User: The target is an AraC-family transcriptional regulator from a Synechococcus strain, possibly just one domain of the protein. Its site is mostly helical, and the binder is an antibody Fv.

Target: MDDLGRTIFSSRSSISQSCREQVGIGPMALLKQIRLQQVHHALRHREKRQLLACDTVQEVANHFGFHSRNHFARDYRNLFGEAPRQTLARSAA

Starting design: VH: QVQLVQSGAEVKKPGSSVKVSCKASGGSIRFSLFSWVRQAPGQGLEWMGGIDPEPGIANYAQKFQGRVTITADESTSTAYMELSSLRSEDTAVYYCAREVYIPSTGQLKIIWGQGTMVTVSS VL: DIQMTQSPSTLSASVGDRVTITCRASQSVYSSLAWYQQKPGKAPKLLIYKASTLQSGVPSRFSGSGSGTEFTLTISSLQPDDFATYYCQQLGSPIATFGGGTKVEIK

Predicted structure:
């Protein structure tokens, strides 16, 4: 754990500091998980997408550092059990 | 009318900490992004970090990692920045900025606070 | 962190001139780029967001273009009120970065 490892993660949704540090898994794996949760949150909430000036799944993913569509889609589905477009479609309903 | 009002100027000694507040008007900060930006005398703008108040995730520029803590309190509509282990080169004006989506106009706005002068001297 | 290189650092111009300021990002930020104007003793003022969208209340002589890594702010006909320092800011990641600034001075 480096300078960011002092951040206490009580839950993934309650993180108040940089996502570079982690407890119980490798630093890069925790950061990726946190960024995927941020993507999921933005896809669910139009207001969040408006703040980011993002309209599409690709734009939201790019903002949070996911630049490979195929890797992102697989990782997202593995974590949330659905495709990113499915999450987005529910917010549009 | 969205406004940001920051706490007053501070004079600090090296090695101490400062906590600057930024109170937002105009309702809930739930759908806002807050940033802290500083500007040393005669220098450019330097982004320090930011927070998404819901879900409370903060991100920090690498330069300030380990010394800066950014938080938000939705109940008081206030964001905070605390900078520790102060040095003379931390003397600067510290701005908060709020990115907000205004549903009634459909516009994205970035609103800046008035700035807080922090002077670090022995 | 994504680095932003802004040029020129200083620009001398006359009223009526076309002014062009550029920013280059160390990696693609797609269209997530804002431009600010700052006058001495004041907070920055947003001019343009998402590379080319003019903020409401900003005169139409200001325009922005670019995507990916290369971005341009243009003032089509410089006015006396436009002598100021200009900054780009990338917003393409959770960690934002400003360019070094361009001071536009009277010739």
């Amino acid at each position: 754990m480096d300078d960011l490892g002092r951040t206490i993660f009580s839950s993934r949704s309650s993180i108040s500091q940089s996502c570079r540090e982690q407890v119980g898994i490798g630093p890069m794996a925790l950061l990726k998980q946190i960024r995927l949760q941020q993507v999921h949150h933005a896809l669910r909430h139009r207001e969040k997408r408006q703040l980011l000036a993002c309209d599409t799944v690709q734009e939201v993913a790019n903002h949070f550092g996911f630049h490979s569509r195929n890797h992102f889609a697989r990782d997202y589905r593995n974590l949330f059990g659905e495709a990113p477009r499915q999450t987005l479609a529910r917010s549009a309903a | 009318q969205v406004q940001l009002v920051q706490s007053g100027a501070e004079v600090k000694k090296p090695g101490s900490s400062v906590k600057v507040s930024c109170k937002a008007s105009g309702g809930s900060i739930r759908f806002s992004l807050f940033s802290w930006v500083r500007q040393a005398p005669g220098q450019g703008l330097e982004w320090m970090g930011g927070i998404d108040p819901e879900p409370g995730i903060a991100n920090y520029a690498q330069k300030f990692q380990g010394r800066v803590t950014i938080t938000a309190d939705e109940s008081t509509s206030t964001a905070y920045m605390e900078l520790s282990s102060l040095r003379s080169e931390d003397t600067a004006v510290y701005y908060c900025a709020r990115e907000v989506y205004i549903p009634s106009t459909g516009q994205l706005k970035i609103i800046w606070g008035q700035g807080t002068m922090v002077t670090v001297s022995s | 962190d994504i680095q932003m290189t802004q040029s020129p650092s200083t620009l001398s111009a006359s009223v009526g001139d076309r002014v062009t300021i550029t920013c280059r990002a160390s990696q693609s930020v797609y269209s997530s780029l804002a431009w600010y104007q700052q006058k001495p003793g004041k907070a920055p003022k947003l001019l343009i967001y998402k590379a080319s969208t003019l903020q409401s209340g900003v005169p139409s002589r200001f325009s922005g273009s670019g995507s990916g890594t290369e971005f341009t702010l243009t003032i089509s006909s410089l006015q006396p009120d436009d002598f100021a320092t200009y900054y780009c800011q990338q917003l393409g990641s959770p960690i934002a970065t400003f360019g070094g600034g361009t001071k536009v001075e009277i010739k």

Model: Every effect on binding here is a computational judgment of a predicted interface, so neither structures nor outcomes are measured. H: and L: mark the binder's heavy and light chains, unprefixed residues are the target's, and numbering is sequential along each chain.

User: H:Glu99 rests against Leu51. What does H:E99R do?

Model: It ranks better and becomes the working design. The arginine keeps that contact and adds a hydrogen bond to Leu51's backbone as the pose shifts. Arginine can donate to a carbonyl where glutamate cannot, which probably helps.

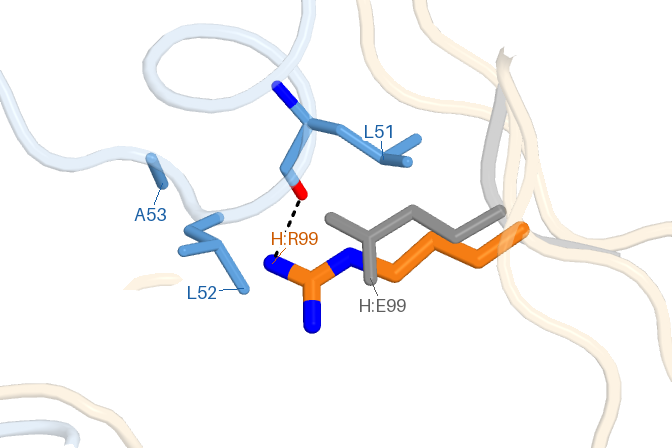
H:E99R beside Leu51, Leu52 and Ala53, with the old side chain gray, the new one orange and target residues blue. Dashes in these pictures mark polar contacts in a single prediction; some don't hold up in repeat predictions, and the text doesn't count them.

User: And H:E54L/L:Y30Q/L:K50W? H:Glu54 hydrogen-bonds with His41 and Lys48, L:Tyr30 contacts Asn62 and His67, and L:Lys50 bonds to Ala53's backbone and pairs with Glu59.

Model: This variant underperforms in silico. The leucine and glutamine only graze the target, while the tryptophan lies against Ala53. Lost polar bonds may be responsible, though no edit is isolated.

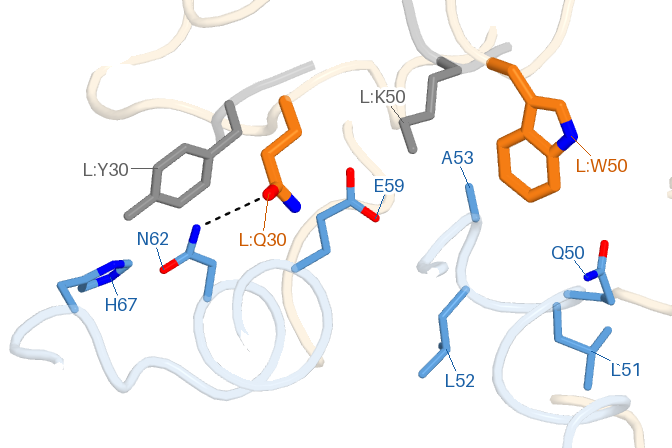
L:K50W and L:Y30Q with Ala53, Glu59, Asn62 and His67.

User: L:Gly92 just brushes Asn62 and His63. How does L:G92L fare?

Model: It is predicted to bind worse. Leucine meets Asn62 and its backbone bonds to His63, but the binder moves, losing hydrogen bonds to Arg35, His41 and His67. A side chain here may disturb the wider fit.

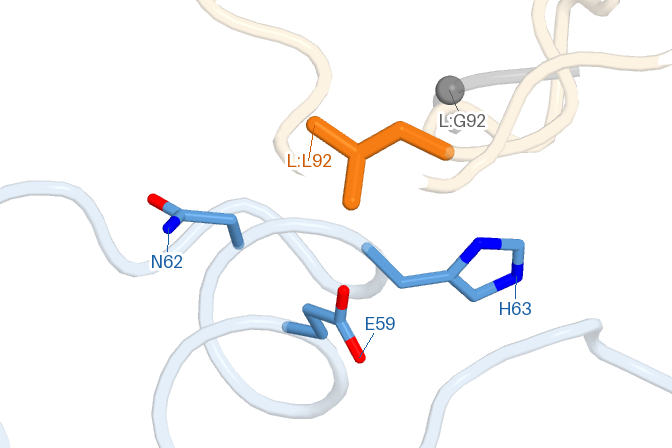
L:G92L near Glu59, Asn62 and His63.

User: What about H:F31K/H:A58Q/L:I95N? H:Phe31 leans on Glu47, H:Ala58 grazes Thr7 and Ile8, and L:Ile95 has no lasting contact.

Model: The ranking is about level, so the working design stays. Only the lysine engages, forming a salt bridge with Glu47. Hydrogen bonds lost elsewhere may offset it.

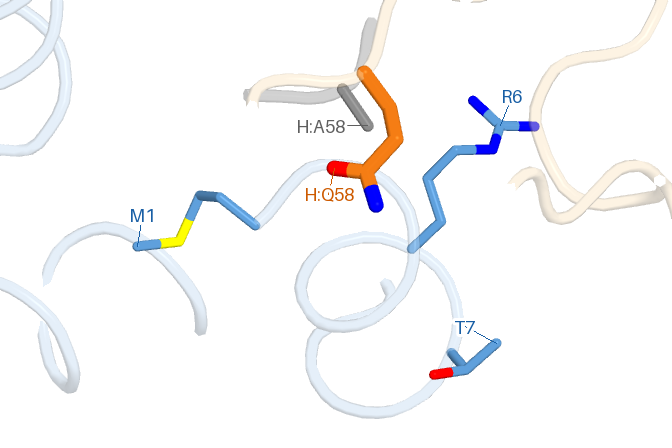
H:A58Q with Met1, Arg6 and Thr7.

User: L:Ser93 lightly touches His63. What happens with L:S93L?

Model: It comes out behind in the prediction. Leucine finds little to hold, and the shifted pose trades away contacts including those with Gln38 and His41, plausibly a poor exchange.

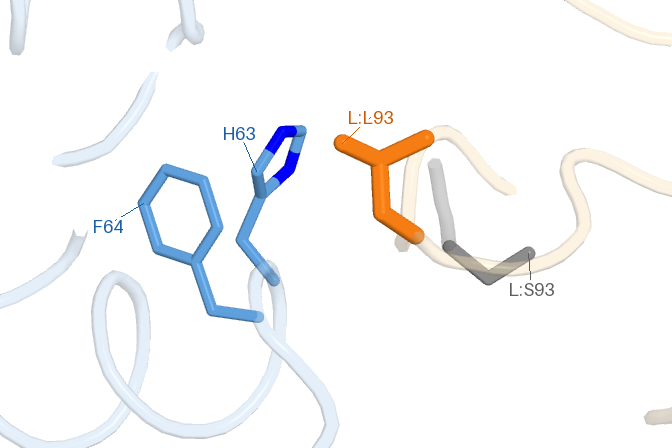
L:S93L beside His63 and Phe64.

User: And H:D52I/H:I57S/L:G92V? H:Asp52 pairs with Lys48, H:Ile57 sits against Gln38, and L:Gly92 skims Asn62 and His63.

Model: This is expected to be a far weaker binder. Its placement is too uncertain to read contacts from. Removing a salt bridge and crowding the glycine position are possible causes.

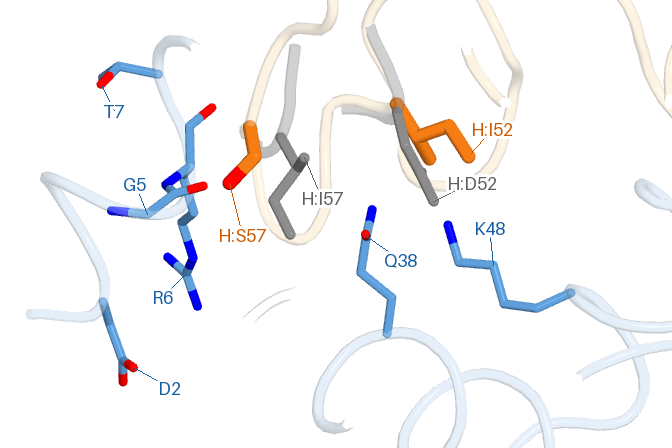
H:I57S and H:D52I with Gln38 and Lys48, the variant overlaid on the earlier design's pose.

User: How about H:F31K/L:Y30F/L:P94I? H:Phe31 touches Glu47, L:Tyr30 meets Asn62 and His67, and L:Pro94 lies against Arg35 and Phe64.

Model: It outperforms the working design in silico and replaces it. H:Lys31 pairs with Glu47, and L:Phe30 settles against Gln58, Glu59 and Asn62. L:Ile94 keeps proline's partners and adds His63, including a backbone-to-backbone hydrogen bond. Isoleucine has the amide hydrogen that proline lacks, which may contribute, but the three edits cannot be separated.

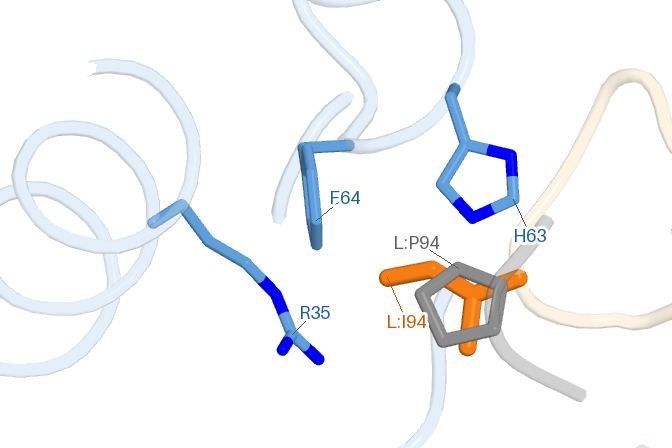
L:P94I with Arg35, His63 and Phe64.

User: What of H:S32I/L:S28Y/L:I95F? The serines graze Leu51 and Asn62 respectively, and L:Ile95 has no regular partner.

Model: It ranks worse. The serine replacements remain marginal, while L:Phe95 reaches Thr7 and Arg12 and L:Ile94 leaves Arg35. Reaching outside the main site might strain the loop.

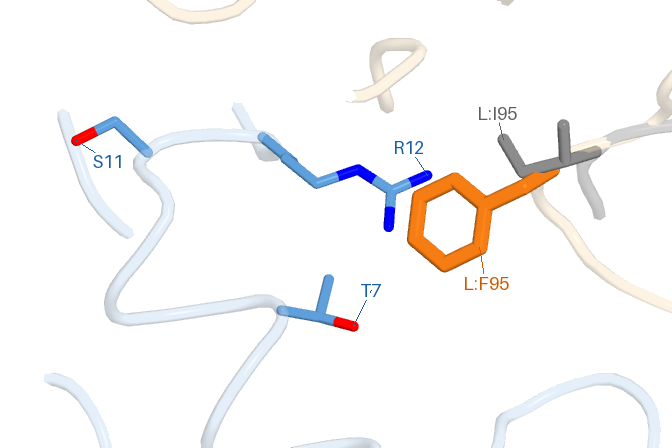
L:I95F near Thr7, Ser11 and Arg12.

User: And H:P55H/H:V100W/H:K109R? Of these, only H:Val100 even brushes the target, at Leu51.

Model: The prediction is essentially unchanged, and the edits are dropped. H:His55 gains contact with His41, but the others gain nothing, suggesting peripheral positions.

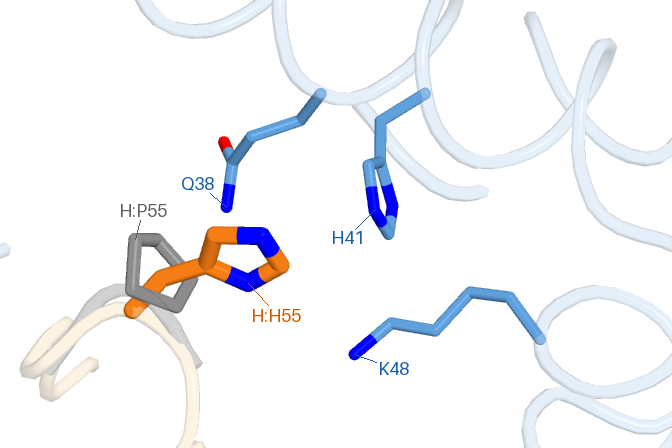
H:P55H with Gln38, His41 and Lys48.

User: H:Leu33 presses on Leu51, L:Lys50 touches Ala53 and pairs with Asp55, and L:Gly92 still skims Asn62 and His63. What does H:L33S/L:K50L/L:G92A do?

Model: It comes out far behind in the prediction. Serine loses Leu51, leucine keeps only Ala53, and alanine's backbone bonds to His63. H:Asp52 also parts from Lys48. Losing hydrophobic cover and charge pairing together probably explains the drop.

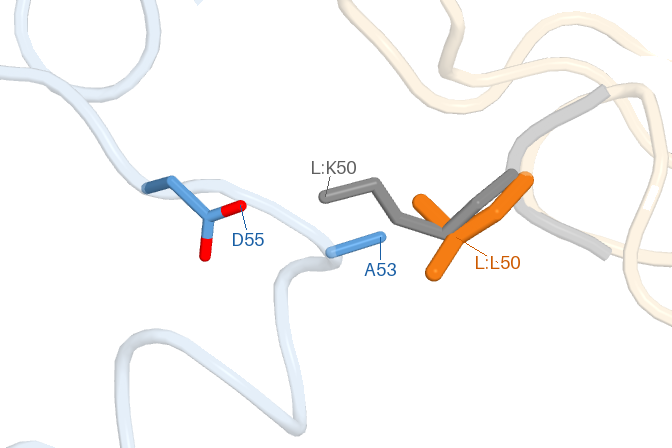
L:K50L beside Ala53 and Asp55.

User: And H:I57V/L:K50N/L:G92T, changing those same light-chain residues plus the isoleucine against Gln38?

Model: Binding is predicted to be worse. Valine only grazes Gln38, asparagine gives up the Asp55 salt bridge, and threonine's backbone bonds to His63. That bond apparently cannot make up for the losses.

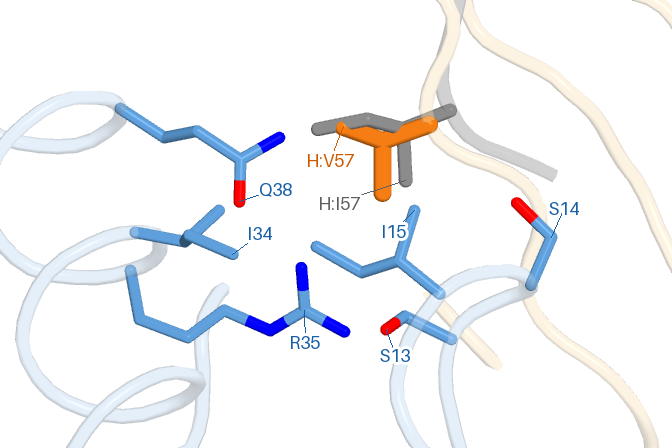
H:I57V with Ile34, Arg35 and Gln38.

User: What about H:K31Y/L:G92N/L:I94N? H:Lys31 pairs with Glu47, L:Gly92 brushes Asn62 and His63, and L:Ile94 contacts Arg35, His63 and Phe64.

Model: It underperforms in silico. Tyrosine lies along Glu47 and Lys48, and L:Asn92 bonds to His67 and Asn62's backbone, but L:Asn94 retains only Phe64. The lost salt bridge and His63 bond may outweigh the additions.

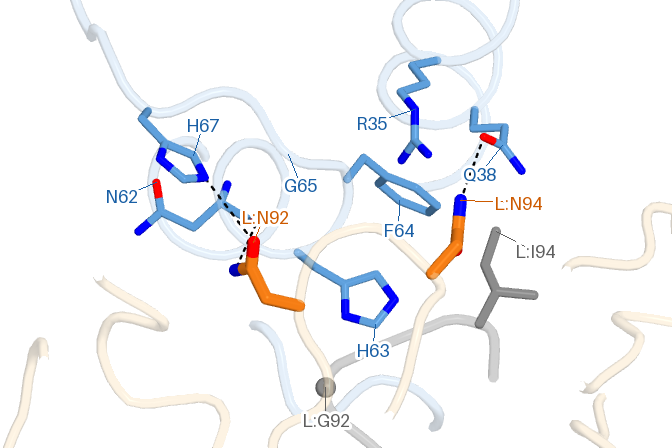
L:I94N and L:G92N among Arg35, Asn62, His63, Phe64 and His67.

User: L:Thr53 makes no consistent contact. How does L:T53R compare?

Model: It ranks about the same and is not kept. Arginine forms a salt bridge with Asp55, perhaps adding little because L:Lys50 already pairs there.

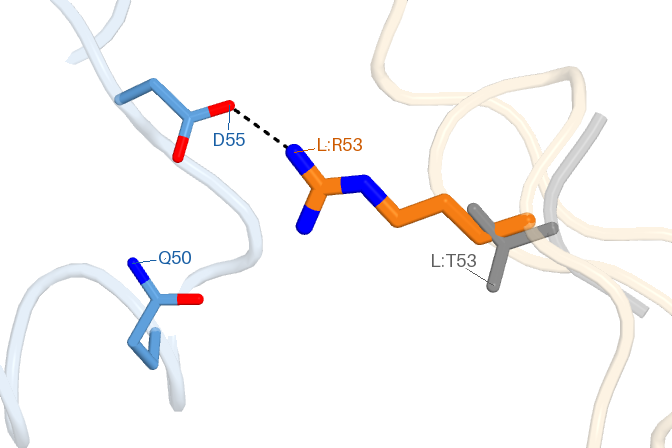
L:T53R near Gln50 and Asp55.

User: L:Leu91 hydrogen-bonds to His63 through its backbone. And L:L91S?

Model: The prediction is roughly a tie, leaving the working design in place. Serine keeps that bond while contacts elsewhere reshuffle, so the leucine side chain seems dispensable.

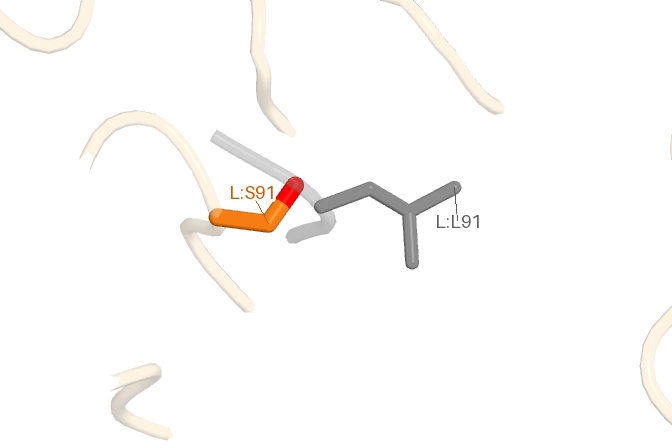
L:L91S, with no target residue near enough to draw.

User: What does H:I57L do, where isoleucine meets Gln38?

Model: The ranking hardly moves, so isoleucine stays. Leucine only brushes Ile34 and Gln38, suggesting that close packing here is not essential.

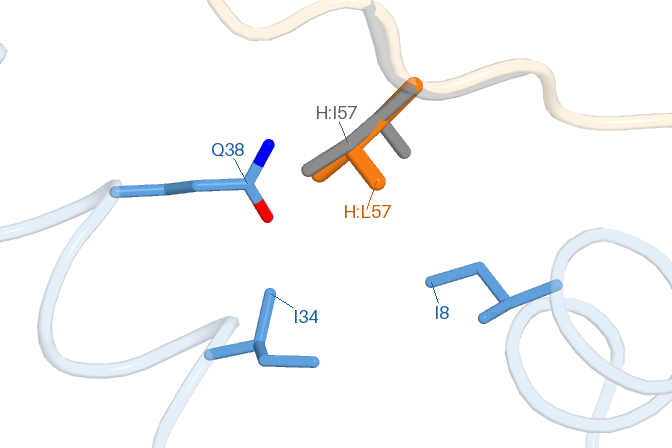
H:I57L with Ile8, Ile34 and Gln38, the old binder overlaid on the new pose.

User: And H:P53V/H:N59D/L:L91S? H:Pro53 has no stable contact, H:Asn59 hydrogen-bonds to Arg35, and L:Leu91's backbone bonds to His63.

Model: This variant comes out ahead in the prediction and becomes the working design. H:Asp59 forms a salt bridge with Arg35, valine stays unengaged, and serine keeps the His63 bond. The charge pair is a plausible cause, since L:L91S alone is neutral, but H:P53V could also matter by reshaping its loop.

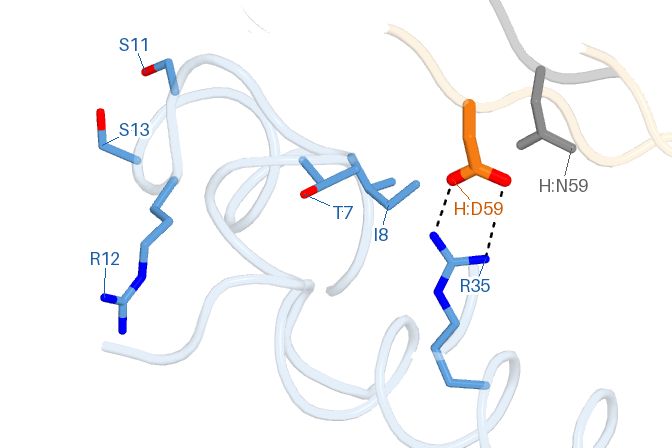
H:N59D with Arg35, Ser11 and Arg12.

User: Which design is best overall?

Model: That last variant, which ranks far better than the start and carries H:F31K/H:P53V/H:N59D/H:E99R/L:Y30F/L:L91S/L:P94I.

Final design: VH: QVQLVQSGAEVKKPGSSVKVSCKASGGSIRKSLFSWVRQAPGQGLEWMGGIDVEPGIADYAQKFQGRVTITADESTSTAYMELSSLRSEDTAVYYCARRVYIPSTGQLKIIWGQGTMVTVSS VL: DIQMTQSPSTLSASVGDRVTITCRASQSVFSSLAWYQQKPGKAPKLLIYKASTLQSGVPSRFSGSGSGTEFTLTISSLQPDDFATYYCQQSGSIIATFGGGTKVEIK

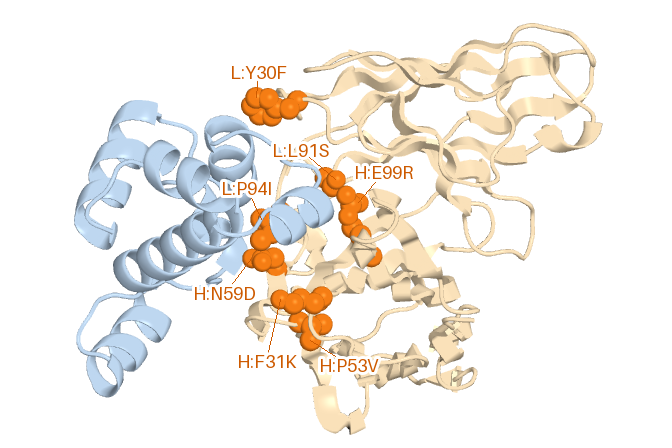
The final complex, target pale blue and binder pale orange, with side chains that differ from the start as orange spheres.

User: What does this target want from a binder?

Model: The predictions favor hydrophobic cover for Leu51 from H:Leu33, H:Tyr101 and H:Leu108, with H:Arg99 bonding to its backbone, the only gain traced to a single edit. Around that, they favor matched charges: H:Asp52 and H:Glu54 for Lys48, H:Asp59 for Arg35, and L:Lys50 for Asp55. The best-ranked light chain lays aromatic L:Phe30 against Gln58, Glu59 and Asn62, sets hydrophobic L:Ile94 against His63 and Phe64, and bonds to His63 through the backbones of L:Ser91 and L:Ile94.

The predictions argue against leucine in place of L:Ser93, and for keeping L:Gly92 and L:Lys50. Every variant replacing either of those two ranks worse, although only L:G92L is tested alone. Extra peripheral contacts bring no predicted gain, and stripping away Leu51 cover or existing salt bridges accompanies the largest predicted losses.